Scientist: The target is a STAS domain-containing protein from Nitrobacteraceae, possibly just one domain of it: MVTTSSALNQTPDRLPQLLDIVQAKDLCDSLIFLIAQGPVRLDASDVERMSTPSAQVMLAAGRAADAAGIDFKIVDASEVFRNGLQDLGLRAEFTKWMV

The starting antibody Fv is: VH: QVQLQQSGDDLVKPGASVKLSCKASGYTFTRYLMDWIKQRPGQGLEWIGRIIPNNGGTYYNEIFKGKATLTVDISSSTAYIQLSSLSSEDSAVYFCARINILLRTLDYWGQGTSVTVSS VL: DIQMTQSPASLSASVGETVTITCRTSGDVYGRLAWYQQKQGKSPQLLVYNANRLADGVPSRFSGSGSVTQYTLKISSLQPEDFGNYYCQHLTSLSTTFGGGTKVEIK

Here is the predicted structure of the unmutated complex.
């Protein structure tokens, strides 16, 4: 368990370009795996589309990481990623994970 | 620099077993799943199985159950495949490859290990 | 399990030609399809992921397309270094499946 490490010390895991409805289940499965391995650092620079289900998966993942004491960060977020969170009213919820 | 360094080629007798290694460097070994792939001379790529280094969990292609056994040694960042009851059909190049789970790809591959089963 | 059928199994082409390789899947893979290049005696290398995204460092003459059950890899203006074998691939949390491969040879 990597409970004392910071996610900022890791090579980011790049998010896929499309975080649409179809991708939400795969995203959920992938984030569960990553959180189980320790600190998570996600590169959101390539994100071109984000659906409500995928945004909810990301929110749930961040909350699960916090509850488990696992560092969780989203870096280099694209304009689409940030605007998608804003449009869904989730920008404030994500502020603590975004760098 | 991510690197998967595989063990040297082997010449083995029919009926024997062989254990091949894949040493990972340049990344945190337990954070990535790993696949093993077989390629016979002049043939395509054939998935053998997958290992989860963090807990040793495995998934196998049905046709390799009983033939292949995947393990890891976390302390040395090394994955292993053991092939049992070798026959000529097991003569092949064996690759390890790291999984990029978010993109669903095999992003880094070992150089391959050639196993030749003599008659 | 998703079955993947590549066509053609082989093709011959001259430098400068455009070639197209097809991968058909037995069920919808939702664009989660990758393409690999393998030169003789070497390990496969990722070319395309998510059906149409080029991996880092891959020349723009390579392009991927497709949806649902039919995907293509296009190589425009074929170069001498492009001869070799090409494989499509689908990867799930439980398994990996490869297409049968396409050998691209110099005419």
């Amino acid at each position: 368990m990597v409970t004392t490490s910071s996610a900022l010390n890791q090579t980011p895991d790049r998010l896929p370009q499309l975080l649409d409805i179809v991708q939400a289940k795969d995203l959920c499965d992938s984030l569960i795996f990553l959180i189980a391995q320790g600190p998570v650092r996600l590169d959101a620079s390539d994100v071109e589309r984000m659906s409500t289900p995928s945004a909810q998966v990301m929110l749930a993942a961040g909350r699960a990481a916090d509850a488990a004491g696992i560092d969780f960060k989203i870096v280099d977020a694209s304009e689409v990623f940030r605007n998608g969170l804003q449009d869904l009213g989730l920008r404030a919820e994500f502020t603590k994970w975004m760098v | 620099q991510v690197q998967l360094q595989q063990s040297g080629d082997d010449l083995v007798k029919p009926g024997a077993s062989v254990k091949l290694s894949c040493k990972a460097s340049g990344y945190t070994f337990t954070r990535y799943l790993m696949d093993w792939i077989k390629q016979r001379p002049g043939q395509g790529l054939e998935w053998i199985g997958r290992i989860i280094p963090n807990n040793g969990g495995t998934y196998y292609n049905e046709i390799f159950k009983g033939k292949a056994t995947l393990t890891v040694d976390i302390s040395s960042s090394t994955a292993y495949i053991q092939l049992s009851s070798l026959s000529s059909e097991d003569s092949a190049v064996y690759f390890c490859a790291r999984i990029n789970i978010l993109l669903r790809t095999l992003d880094y591959w070992g150089q391959g290990t050639s196993v030749t089963v003599s008659s | 399990d998703i079955q993947m059928t590549q066509s053609p199994a082989s093709l011959s082409a001259s430098v400068g030609e455009t070639v197209t390789i097809t991968c058909r899947t037995s069920g919808d893979v939702y664009g989660r399809l990758a393409w690999y290049q393998q030169k003789q005696g070497k390990s496969p290398q990722l070319l395309v992921y998510n059906a149409n995204r080029l991996a880092d460092g891959v020349p723009s003459r390579f392009s991927g397309s497709g949806s649902v059950t039919q995907y293509t890899l296009k190589i425009s203006s074929l170069q001498p270094e492009d001869f070799g074998n090409y494989y499509c691939q689908h990867l799930t949390s439980l398994s990996t499946t490869f297409g049968g491969g396409t050998k691209v040879e110099i005419k």

Where does it sit?

Colleague: Across a helical stretch from target V22 to Q37 and the loop from Q10 to L18. CDR-H3 lies against target P16, D26, S30 and L34. CDR-H1 reaches target D13 and F33, while VL meets V22, D26, R14, Q17 and E48. Numbering is sequential along each chain, and residues marked VH or VL are the antibody's. All structures and binding effects here are computed, not measured.

Scientist: What does VH Y32E do?

Colleague: It is predicted to be very harmful. The tyrosine hydrogen-bonds to target D13, whereas the variant cannot be placed reliably on the target. Glutamate probably swaps that hydrogen bond for repulsion between two acids. The starting design remains the running best.

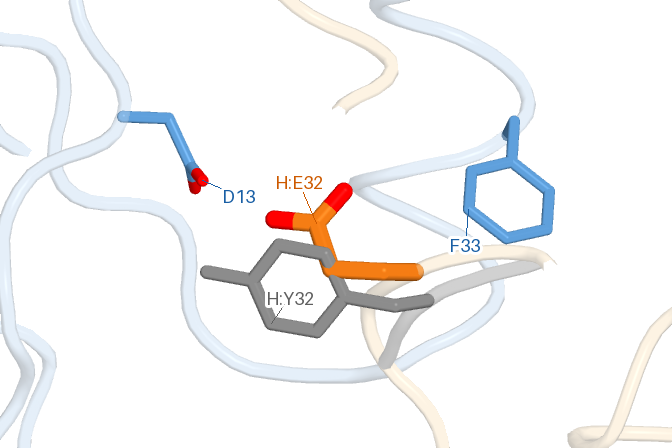
VH Y32E, overlaid on the starting pose near target D13 and F33, with the old side chain gray, the new one orange and target residues blue. Each close-up shows one of several predicted models, with close polar atoms joined by dashes; some don't hold up in repeat predictions, and the text doesn't count them.

Scientist: And VH T105M?

Colleague: Predicted affinity rises, and this variant becomes the running best. Neither residue holds a lasting contact with the target, so the contacts don't explain the gain. Methionine might influence the shape of CDR-H3, but that is a guess.

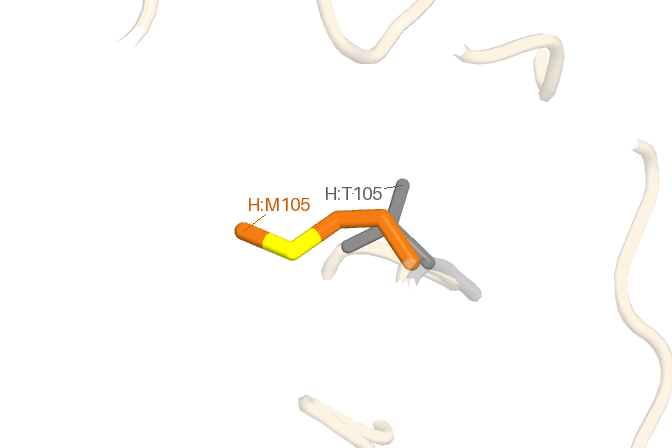
VH T105M, with no target residue near enough to show.

Scientist: What about VL S93L, in CDR-L3?

Colleague: It is predicted to boost binding and is carried forward. Serine has no consistent partner, but leucine rests against target D29 and F33, plausibly covering more of the aromatic ring with nonpolar surface. Elsewhere, VL R32 gains a hydrogen bond to target Q23, while VH N54 stops leaning on Q37 and VH R104 loses a salt bridge to D26.

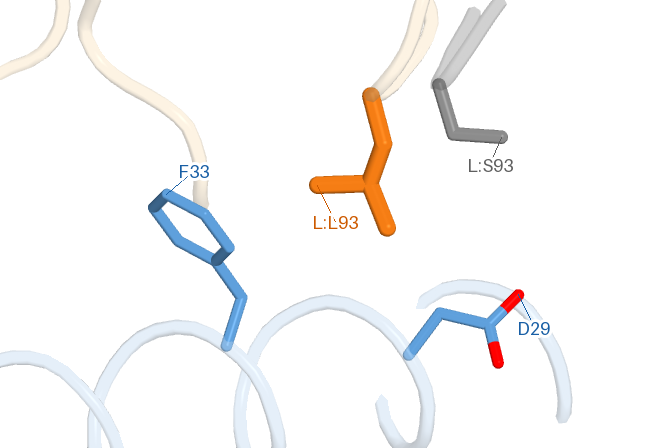
VL S93L beside target D29 and F33.

Scientist: How do VH L33P and VH R104K fare together?

Colleague: Predicted binding is improved, and both join the running best. Proline lies against target F33, as leucine does. Arginine hydrogen-bonds to target S30 and the backbone of D26; lysine keeps the S30 bond and forms a salt bridge with D26, while VL R32 loses its own. VH I101 also reaches target F33, and VH N54 engages A36 and Q37. This variant alone cannot divide the credit.

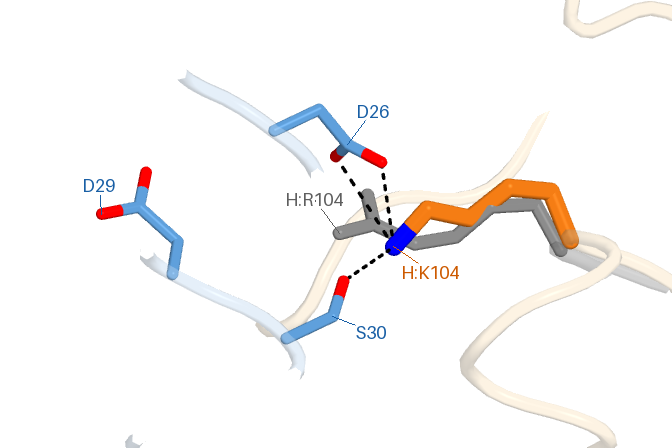
VH R104K with target D26, D29 and S30.

Scientist: Suppose we add VH I101W and VL Y49I?

Colleague: Predicted affinity falls sharply, so neither is kept. Isoleucine at VH 101 nestles against target F33 and L34, and tryptophan touches both plus S30. VL Y49 only grazes target Q17, and its replacement has no stable contact. The bulky indole may fit poorly, or the framework tyrosine may support nearby loops. Either mutation could be responsible.

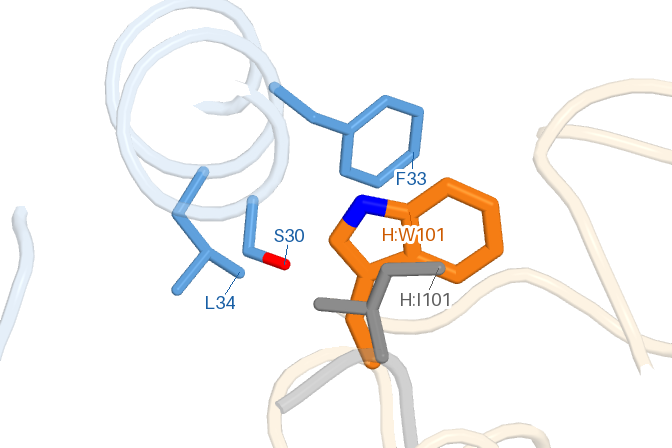
VH I101W among target S30, F33 and L34.

Scientist: What happens with VH T28S?

Colleague: It is predicted to be harmless, though no real gain, so the running best stands. Neither side chain engages the target consistently, which presumably makes the missing methyl group unimportant.

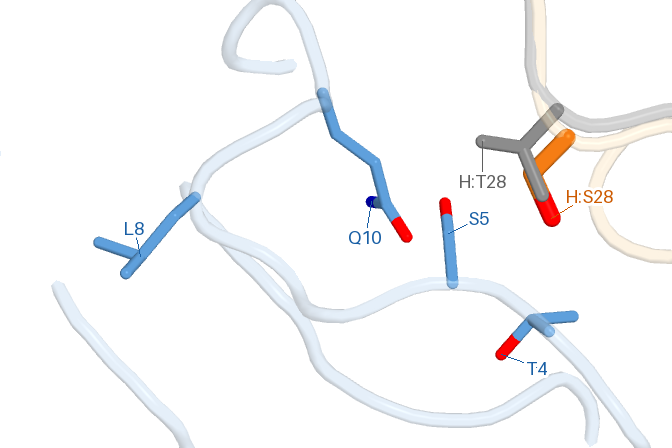
VH T28S with target T4, S5, L8 and Q10.

Scientist: And VH K104I with VL Y49N?

Colleague: Predicted binding is much weaker, and the pair is dropped. Isoleucine touches target D26 but cannot make lysine's salt bridge or its hydrogen bond to S30. Asparagine gives up the tyrosine's faint contact with target Q17. VL R53 also loses its salt bridge to target E48, and VL L93 leaves F33. Removing the charge beside D26 is a likely cost, though the VL mutation may contribute.

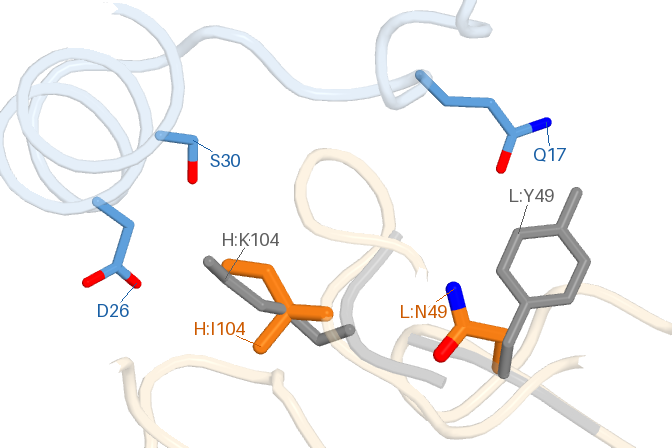
VH K104I and VL Y49N with target Q17, D26 and S30.

Scientist: How about VH L103H alone?

Colleague: It is predicted to diminish binding greatly and is not retained. Leucine sits against target P16. Histidine keeps that contact and adds a hydrogen bond to the backbone of R14, so the contacts alone don't account for the drop. My inference is that this spot prefers a nonpolar side chain, and the new bond doesn't repay the cost of taking a polar ring out of water.

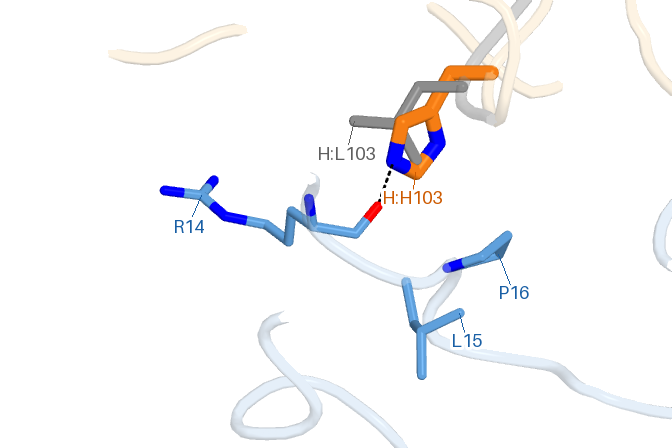
VH L103H next to target R14, L15 and P16.

Scientist: What comes of VH Y32R with VL N50L?

Colleague: Predicted binding is essentially unchanged, so the running best stays. Arginine replaces tyrosine's hydrogen bond to target D13 with a salt bridge and also bonds to the backbone of P12. Leucine settles against target P16, where asparagine only brushes P16 and Q17. Meanwhile, VH I101 trades target L34 for S30. Considering Y32E too, D13 seems to suit a hydrogen-bond donor, though these two mutations could be offsetting each other.

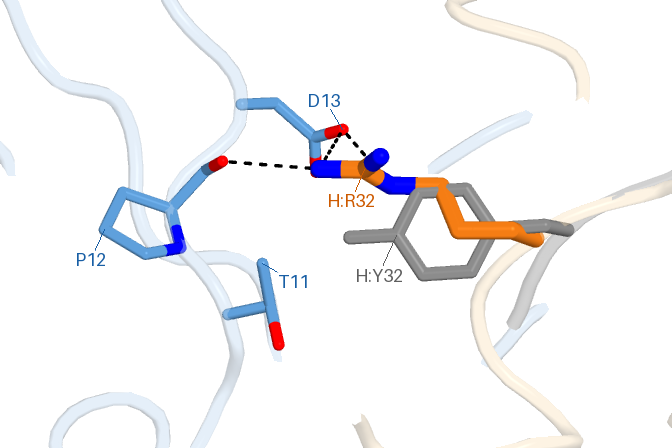
VH Y32R near target T11, P12 and D13.

Scientist: And VH I52L with VL G31N?

Colleague: Predicted binding is reduced, and both are left out. Either isomer at VH 52 touches target F33, and neither residue at VL 31 holds on to the target. New contacts appear elsewhere, including a hydrogen bond from VH R31 to target Q10, so the loss has no obvious source. Isoleucine's branching or glycine's backbone freedom may matter.

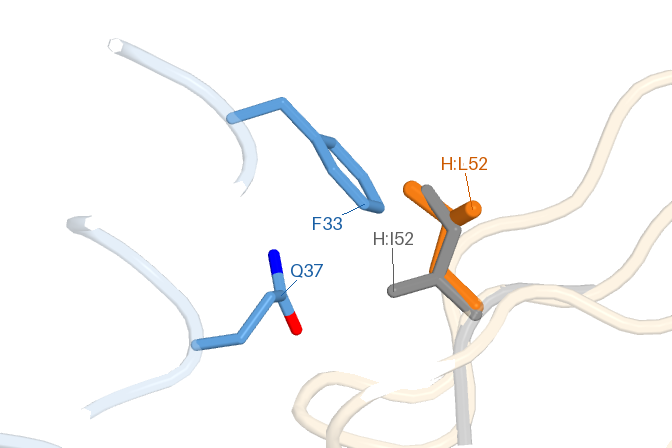
VH I52L beside target F33 and Q37.

Scientist: What if VH K104R restores the arginine?

Colleague: Predicted affinity falls, so lysine stays. Arginine keeps the hydrogen bond to target S30, but lies along D26 and bonds to its backbone instead of forming a salt bridge. VL R32 takes up that pairing. This single mutation shows that the predictions prefer lysine with VH P33 present, perhaps because its shorter reach positions the charge better. Proline's own contribution remains unknown.

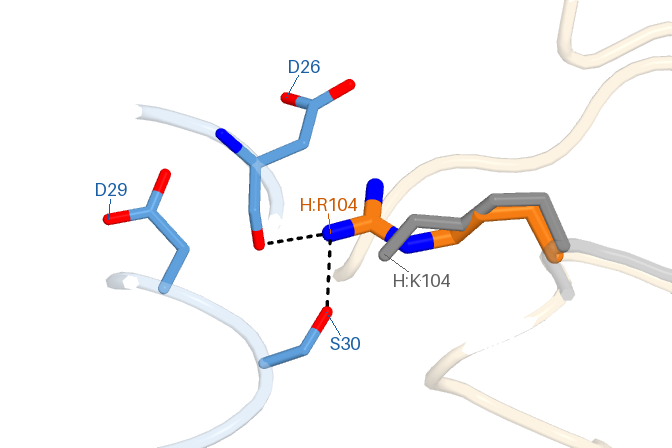
VH K104R with target D26, D29 and S30.

Scientist: How does VH N54D with VH L103D turn out?

Colleague: The pair is predicted to be very harmful and is discarded. Aspartate at VH 54 still touches target Q37 but loses the hydrogen bond to the A36 backbone, presumably because it lacks asparagine's donor group. At VH 103, aspartate abandons target P16 and just skims R14. VH Y32 also loses its bond to target D13. The blame can't be separated, but the result agrees with L103H in suggesting that P16 wants a nonpolar neighbor.

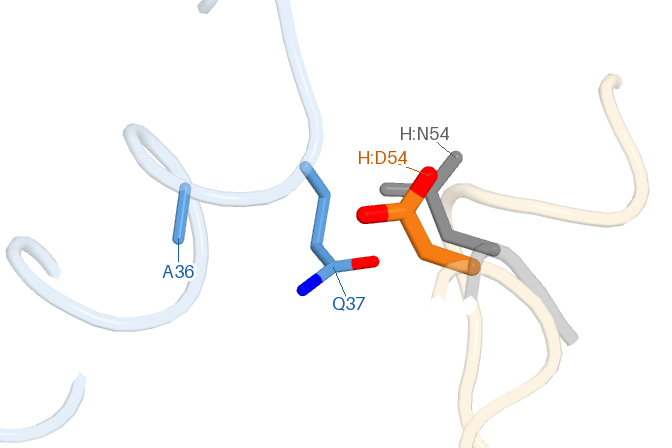
VH N54D near target A36 and Q37.

Scientist: What does VL Y49K do?

Colleague: Predicted binding is weaker, so the tyrosine is kept. In place of a light touch on target Q17, lysine brings a positive charge close to target R14, and repulsion is plausible. The variants with isoleucine or asparagine here also lose ground, so the ring itself may matter, although each carries a second mutation.

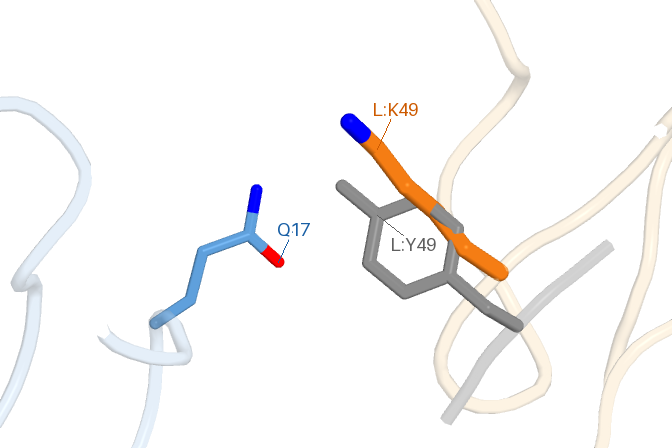
VL Y49K beside target Q17.

Scientist: And VH I52E with VL R32S?

Colleague: They are predicted to diminish binding, and neither is adopted. Glutamate still touches target F33, but a charge is probably a poorer partner for that ring than isoleucine. Serine loses arginine's hydrogen bond to target Q23 and its contact with D26. VH N54 also lets go of target A36 and Q37. Both mutations are reasonable suspects.

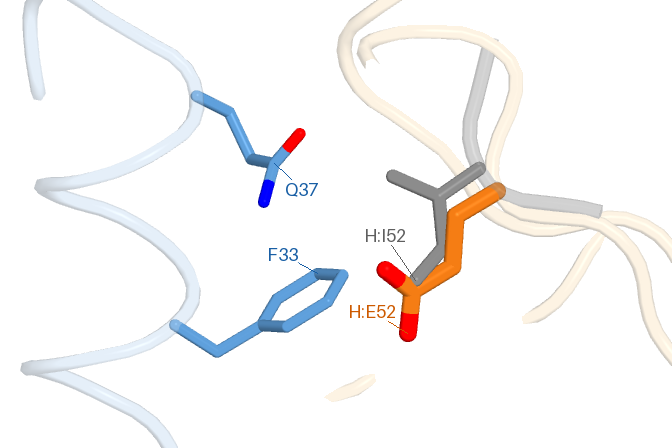
VH I52E with target F33 and Q37.

Scientist: What about VH T30V?

Colleague: Predicted binding is about the same, and the running best holds. Threonine and valine are similar in shape and both merely graze target Q37, so the hydroxyl appears to add little.

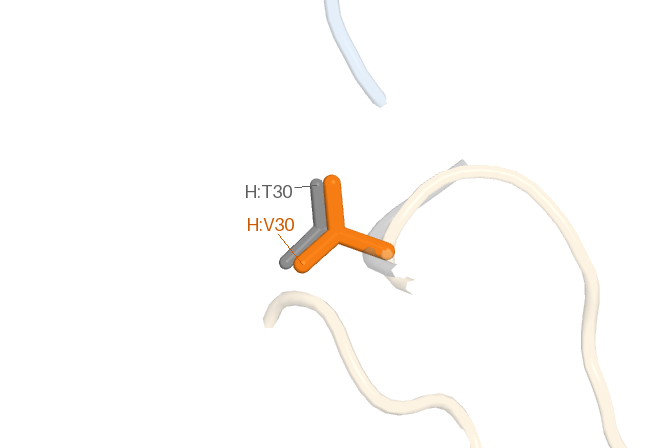
VH T30V, with no target residue in drawing range.

Scientist: Which design is best overall?

Colleague: The one carrying VH L33P, R104K and T105M with VL S93L. Its predicted binding is far stronger than the starting design's, and its interface is modelled with confidence: VH: QVQLQQSGDDLVKPGASVKLSCKASGYTFTRYPMDWIKQRPGQGLEWIGRIIPNNGGTYYNEIFKGKATLTVDISSSTAYIQLSSLSSEDSAVYFCARINILLKMLDYWGQGTSVTVSS VL: DIQMTQSPASLSASVGETVTITCRTSGDVYGRLAWYQQKQGKSPQLLVYNANRLADGVPSRFSGSGSVTQYTLKISSLQPEDFGNYYCQHLTLLSTTFGGGTKVEIK

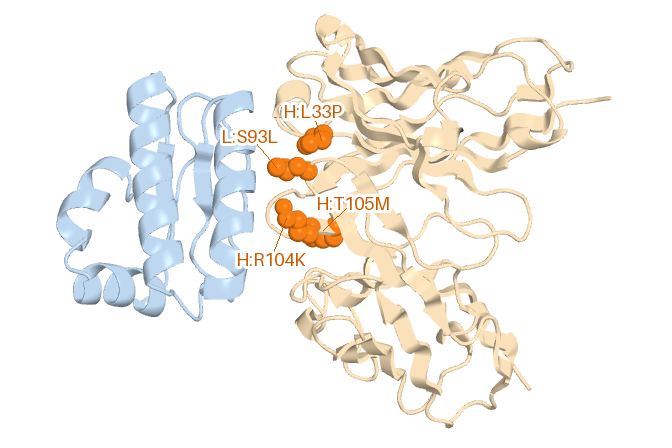
The final complex, with the target pale blue, the antibody pale orange and the side chains that differ from the start as orange spheres.

Scientist: So what does this target want from a binder?

Colleague: The predictions favor nonpolar side chains of moderate size around target F33 and L34, supplied by VH P33, I52, I101 and L102 and VL L93, with VH L103 against target P16. They favor lysine at VH 104 for target D26 and S30, and methionine at VH 105 for reasons the contacts leave open.

Polar contacts complete the modelled interface: VH R31 and Y32 with target D13, VH N54 with the A36 backbone, VL R32 with Q23, and VL R53 with E48. VH 28 and 30 tolerate the conservative swaps tried.

The predictions argue against an acid facing target D13, a polar residue at VH 103, and a positive charge at VL 49 near target R14. Less certainly, since the evidence comes from paired mutations, they disfavor tryptophan at VH 101, an uncharged residue at VH 104, and replacing VH I52.